# Mutating a minibinder against RepA

The target is replication protein RepA from Euryarchaeota.

Target sequence: MYQMWLYMEGVRLTPVRRAPSKHRKIKDIDEKDIRISLIGAVISKKDFEFILDDGTGQINVICEEDVDFKEGDLVRVVGRLFTDVVQAEIVKKVEDMDMDLYNSVYELIKEYF

Starting binder sequence: QELTEEDKETLREMREIIRREVEAFRAAEEEGEEEGESATTAFMNLLFDLALESLQRHRLRRRRR

All structures and binding effects here come from evaluating computer-modelled interfaces, not from measurement.

## E2D/I18A/D49K/L52Y

In the starting binder, our first template, I18 rests on target L108 and Y112, and L52 on target L101, Y102 and V105. Binder E2 grazes target D100, while D49 has no steady partner. What happens when all four change?

The mutant is a poorer predicted binder, with no reliable pose, and is dropped. Alanine may leave a gap or tyrosine may crowd its neighbours, but neither effect is isolated.

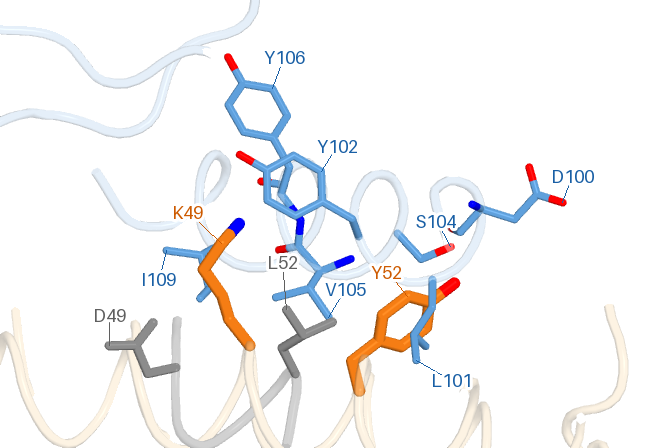
L52Y and D49K overlaid on the earlier pose near target L101, Y102 and V105, with old side chains gray, new ones orange and target residues blue. Throughout, dashed lines are the polar contacts of just the one model drawn; a bond that most other predictions lack is treated as absent in the text.

## L55I/L60R

On the binder's second helix, L55 touches target L101, and L60 makes no lasting contact. How do isoleucine and arginine fare there?

Predicted binding is stronger, and this becomes the template. The pose shifts: I55 lies against target M97, L101, Y102 and V105, R60 meets target D96, and binder D49 forms a salt bridge with target R76. The new seating may explain the gain, though either mutation could be responsible.

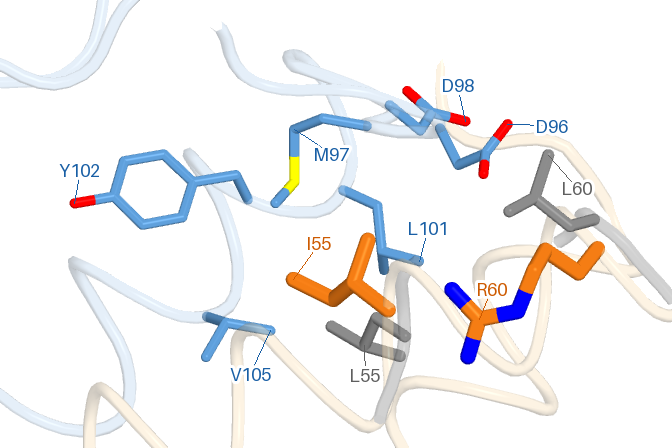
L55I and L60R near target D96, M97, L101 and Y102, with the old binder overlaid on the new pose.

## E2L/L11M/N45L/F48L

Binder E2 skims target D100, and L11 sits on target L101, S104 and V105. N45 hydrogen-bonds to the backbone of target S21, while F48 covers target H23, Y106 and I109. Can leucines and a methionine do these jobs?

The mutant is predicted to bind far worse and cannot be placed with confidence, so the template stays. Leucine's side chain cannot make asparagine's hydrogen bond, one plausible cause among several.

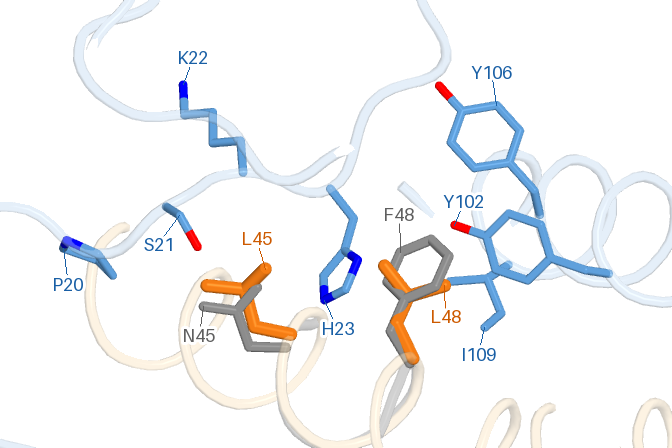
F48L and N45L overlaid on the earlier pose near target S21, H23, Y106 and I109.

## R26F/R63T

R26, in the binder's first helix, hydrogen-bonds to the backbone of target Y112. R63, in the second, pairs with target D96. What follows from replacing both arginines?

The result is a predicted loss, and both arginines stay. F26 leans on target F113, but T63 has no steady partner and binder L47 loses target I109. The aromatic contact apparently does not repay the lost polar bonds.

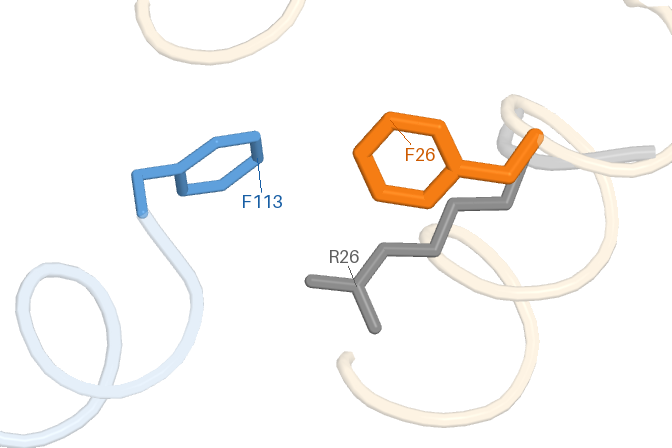
R26F beside target F113, with the old binder overlaid on the new pose.

## A42L

Binder A42, in the second helix, has no regular contact with RepA. Does a longer hydrophobic side chain make a difference?

Predicted binding is about the same, and the template is unchanged. L42 reaches target P20, while binder E37 loses its salt bridge to target K22, so the effects may cancel.

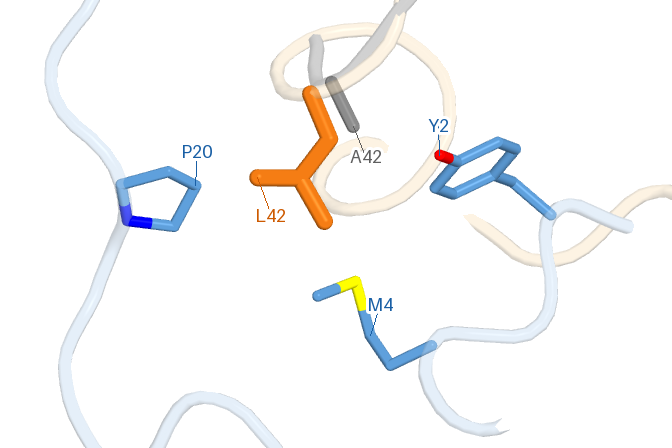
A42L with target Y2, M4 and P20.

## L3F/R26V/Q56N/R59W

Binder L3 touches target D100, and R26 bonds to the backbone of target Y112. Q56 and R59 lie along target D96 and M97, hydrogen-bonding to the backbone of target E95 and M97 respectively. How does RepA receive these four replacements?

This is a much poorer predicted binder, without a trustworthy pose, and it is set aside. Backbone hydrogen bonds demand precise reach and direction, so disturbing several together is a likely cause.

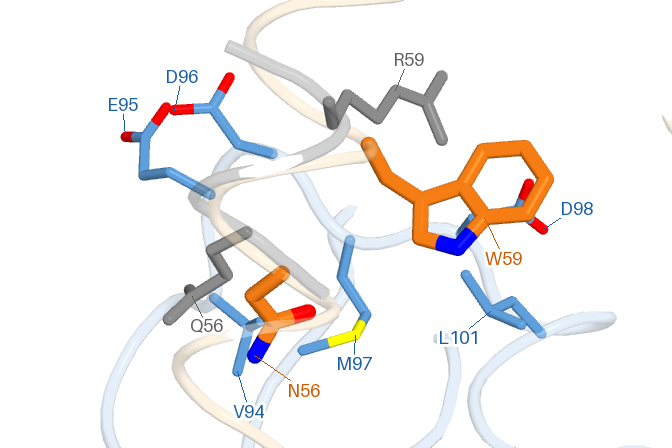
R59W and Q56N overlaid on the earlier pose along target E95, D96 and M97.

## R19E

From the binder's first helix, R19 only brushes target Y112. What does reversing its charge do?

The mutant is predicted to bind better, and E19 joins the template. Glutamate both lies against target Y112 and hydrogen-bonds to it. A carboxylate is a good acceptor for a tyrosine hydroxyl, which probably accounts for the gain.

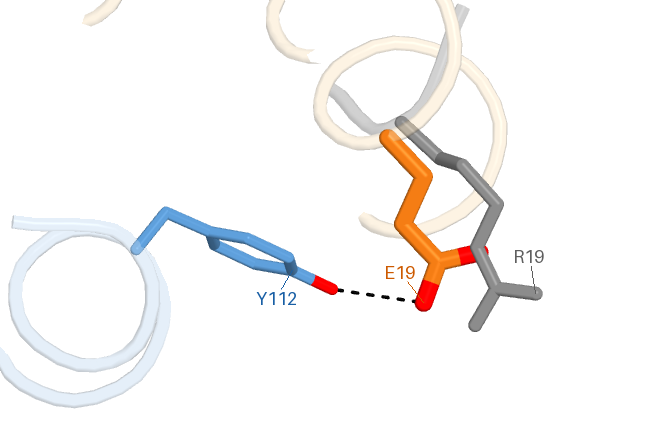
R19E beside target Y112.

## T41A

Binder T41, early in the second helix, rests against target P20. Does trimming it to alanine matter?

Predicted binding hardly moves, and T41 is retained. A41 only grazes target P20 and K22, suggesting that threonine's contact with this loop contributes little.

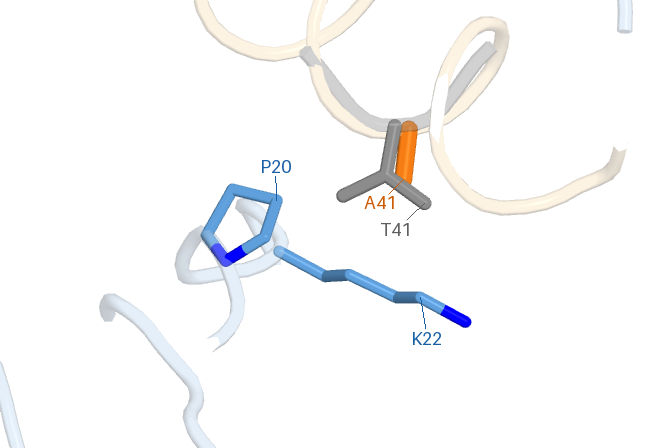
T41A near target P20 and K22, with the old binder overlaid on the new pose.

## S38E/F48I

In the binder's second helix, S38 has no steady partner, while F48 contacts target H23, Y106 and I109. What comes of lengthening one and shrinking the other?

Together they give a predicted gain and are carried forward. E38 meets target P20, and I48 keeps target H23 and I109. Binder M44, I55 and R59 pick up target I109, D98 and M97 respectively. Perhaps the helix settles more snugly, although the credit cannot be divided.

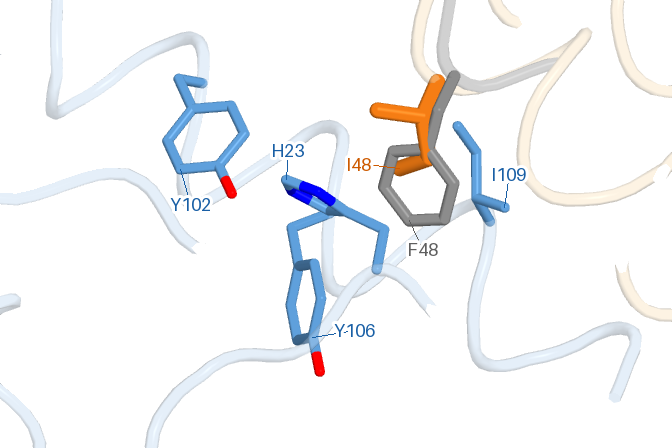
F48I among target H23, Y102, Y106 and I109.

## D7L

D7, in the binder's first helix, sits close to another negative charge, target D98. What if it becomes an uncharged leucine?

Predicted binding is weaker, so D7 stays. L7 touches target L101, but binder L3 and I55 lose target D100 and V105 respectively, and binder R62 loses its salt bridge to target D98. Those losses may outweigh any relief from repulsion.

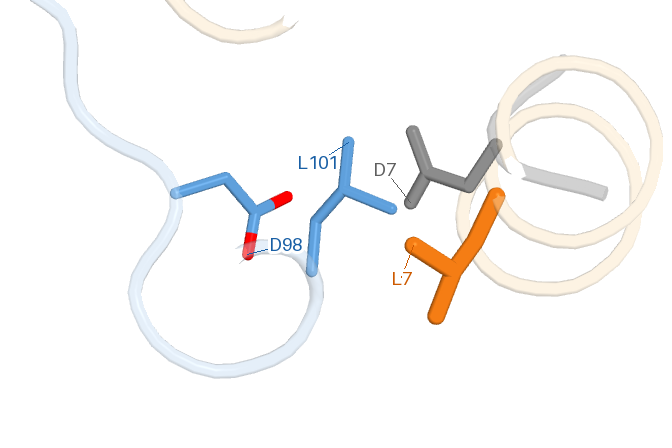
D7L near target D98 and L101.

## M44F

Binder M44, on the second helix, lies against target I109 and F113. How does a rigid aromatic ring compare with flexible methionine?

It makes a better predicted binder and enters the template. F44 keeps those partners and adds target K22, H23 and K110, while binder N45 gains a hydrogen bond to the backbone of target H23. Although some contacts elsewhere lapse, the ring seems to fill the space between the target's loop and helix more fully.

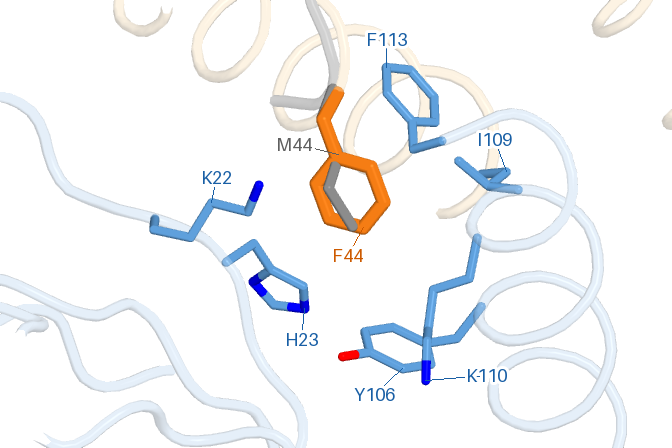
M44F among target K22, H23, I109, K110 and F113.

## N45H/I55W

Binder N45 now bonds to the backbone of target S21 and H23, and I55 nestles among target M97, D98, L101 and Y102. Is there room for rings at both positions?

The predicted loss is large, no dependable pose emerges, and neither mutation is kept. Tryptophan may be too bulky, histidine may miss asparagine's hydrogen bonds, or both.

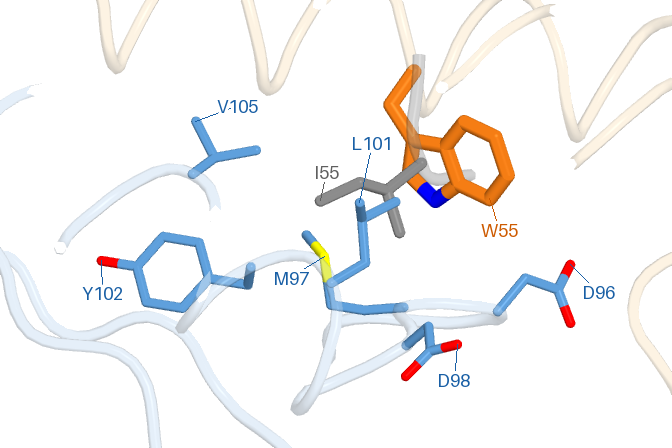
I55W among target M97, D98, L101 and Y102.

## A39E

A39, in the binder's second helix, holds no steady contact with the target. Would glutamate change anything?

The mutant is predicted to bind about equally well and is not adopted. E39 reaches target W5, but this peripheral contact appears to add little.

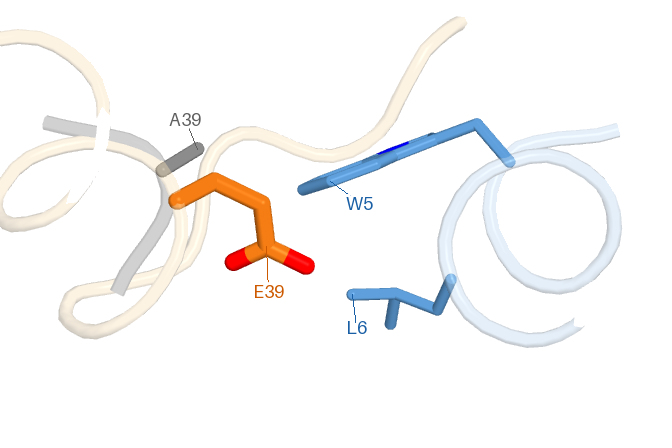
A39E near target W5 and L6.

## L11V/N45V

Binder L11 presses on target L101, S104 and V105, while N45 holds the backbone of target S21 and H23. Can valine stand in for both?

This mutant is predicted to bind worse, leaving the template as it was. V11 only skims its old partners and target L108, and V45 scarcely reaches target S21, H23 and R76. Valine probably lacks the length for one site and the polar group for the other.

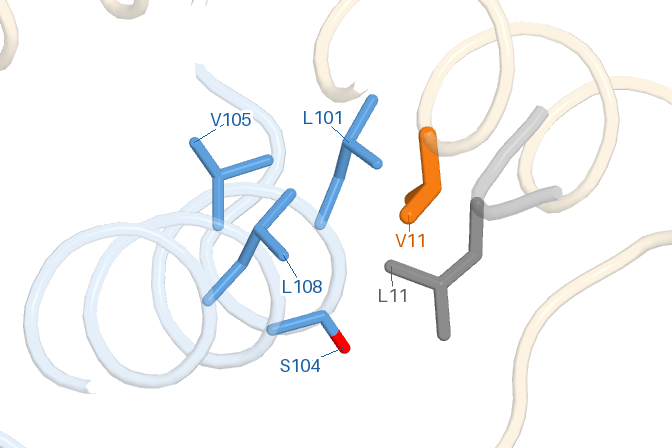
L11V facing target L101, S104, V105 and L108.

## Q1N

Q1, in the binder's opening loop, makes only glancing contact with target D100. What does a shorter amide do?

Predicted binding is essentially unchanged, and Q1 remains. N1 touches target D100 just as lightly, so this terminal position probably bears little load.

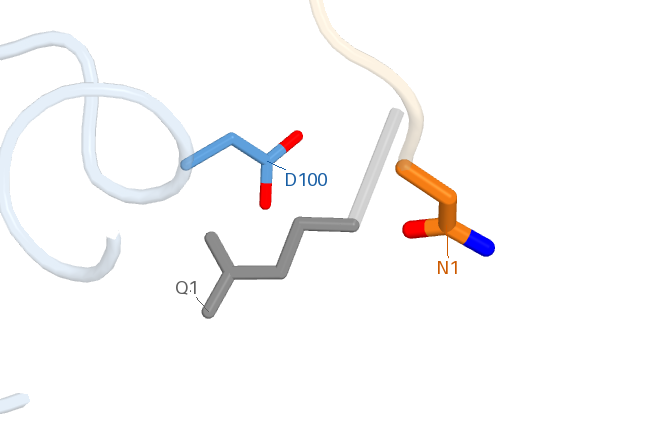
Q1N near target D100, with the old binder overlaid on the new pose.

## R15Y

In the binder's first helix, R15 lies on target L108 and forms a salt bridge with target E111. How does tyrosine compare?

It gives a poorer predicted binder and is discarded. Y15 still contacts target L108, but the salt bridge is gone, as is the one between binder R62 and target D98. Arginine likely suits this site by offering both a hydrocarbon stem and a positive tip.

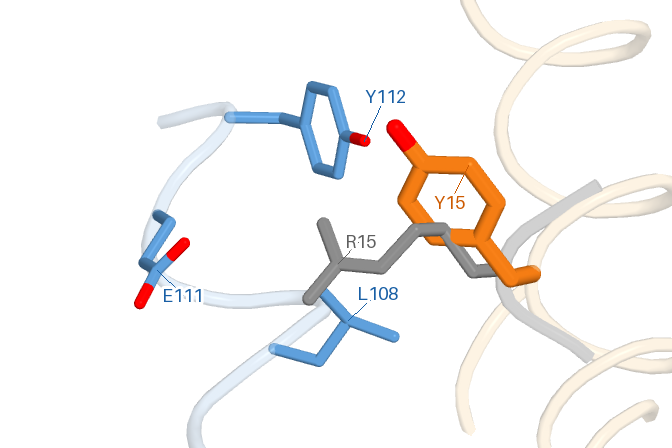
R15Y beside target L108, E111 and Y112.

## D7E/M14L/A42L/F44W

Binder D7 touches target L101 near D98, M14 touches target V105, and A42 has no steady partner. F44 sits among target K22, H23, I109, K110 and F113. What do these four mutations do together?

Predicted binding strengthens, and all four pass into the template. W44 adds packing against target Y106 and a hydrogen bond to the backbone of target H23. E7 contacts target D98 and L101, L14 keeps target V105, and L42 reaches target P20. Tryptophan's larger ring and NH donor offer a tempting explanation, but only A42L has been tried alone, with no clear effect.

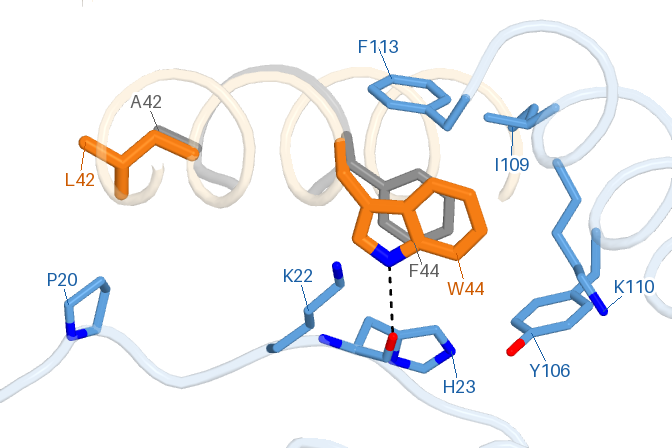
F44W and A42L with target P20, H23, Y106, I109 and F113.

## E7T/E38Y

Binder E7 lies against target L101 and the like-charged D98, and E38 rests on target P20. What happens without these two acids?

The mutant shows a predicted loss, so both glutamates stay. T7 keeps target L101 and Y38 keeps target P20, while binder L3 loses target D100. D7L loses that contact too, hinting that an acid at position 7 helps place the opening loop, though the contacts do not show how.

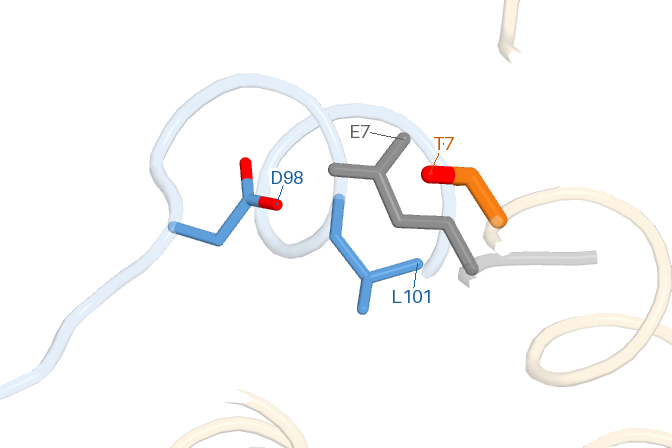
E7T near target D98 and L101.

## I17T/A51S

Binder I17, in the first helix, has no consistent target contact, while A51, in the second, touches target V105. How do hydroxyl-bearing side chains fare?

Predicted binding stays about level, and the template stands. T17 remains unengaged, S51 lightly brushes target V105 and I109, and binder L14 loses target V105. These small packing changes seem to be tolerated.

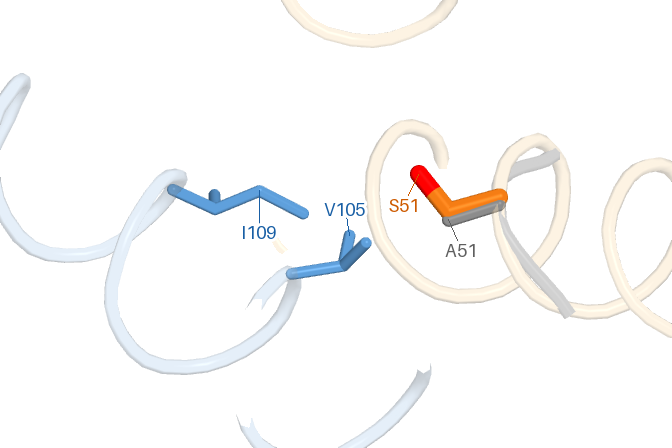
A51S near target V105 and I109.

## The resulting design and what RepA favors

The best design is the template formed by D7E/M14L/A42L/F44W, a far better predicted binder than the start, with a confidently modelled interface. Relative to the start, it carries D7E/M14L/R19E/S38E/A42L/M44W/F48I/L55I/L60R.

Final binder sequence: QELTEEEKETLRELREIIEREVEAFRAAEEEGEEEGEEATTLFWNLLIDLALESIQRHRRRRRRR

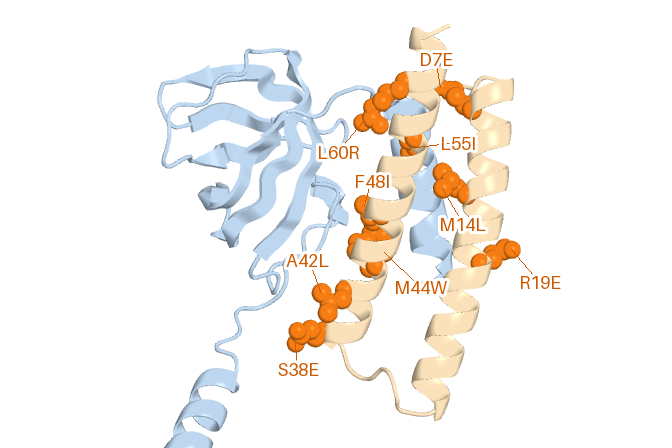
The final complex, with the target pale blue, the binder pale orange and side chains that differ from the start as orange spheres.

The predictions favor a hydrophobic binder face, built from L11, I18, L47, I48, L52 and I55, against the target helix running from L101 to Y112. They also favor a large aromatic at binder position 44, between target H23 and I109, where tryptophan can add a backbone hydrogen bond.

Around that core, the preferred designs match polar groups to their partners: binder R15 to target E111, binder E19 to target Y112, binder D49 to target R76, and binder R60 and R63 to target D96. Binder R26, N45, Q56 and R59 hydrogen-bond to the target's backbone, though their importance is inferred from combined mutations.

The predictions argue against trading those polar groups for hydrophobic ones, or removing the acid at binder position 7 merely because target D98 is near. More tentatively, they discourage shrinking binder L11 or I18 and placing bulky rings at binder positions 52 or 55. An extra contact at the edge, as from binder position 39 or 42, brings little predicted benefit alone.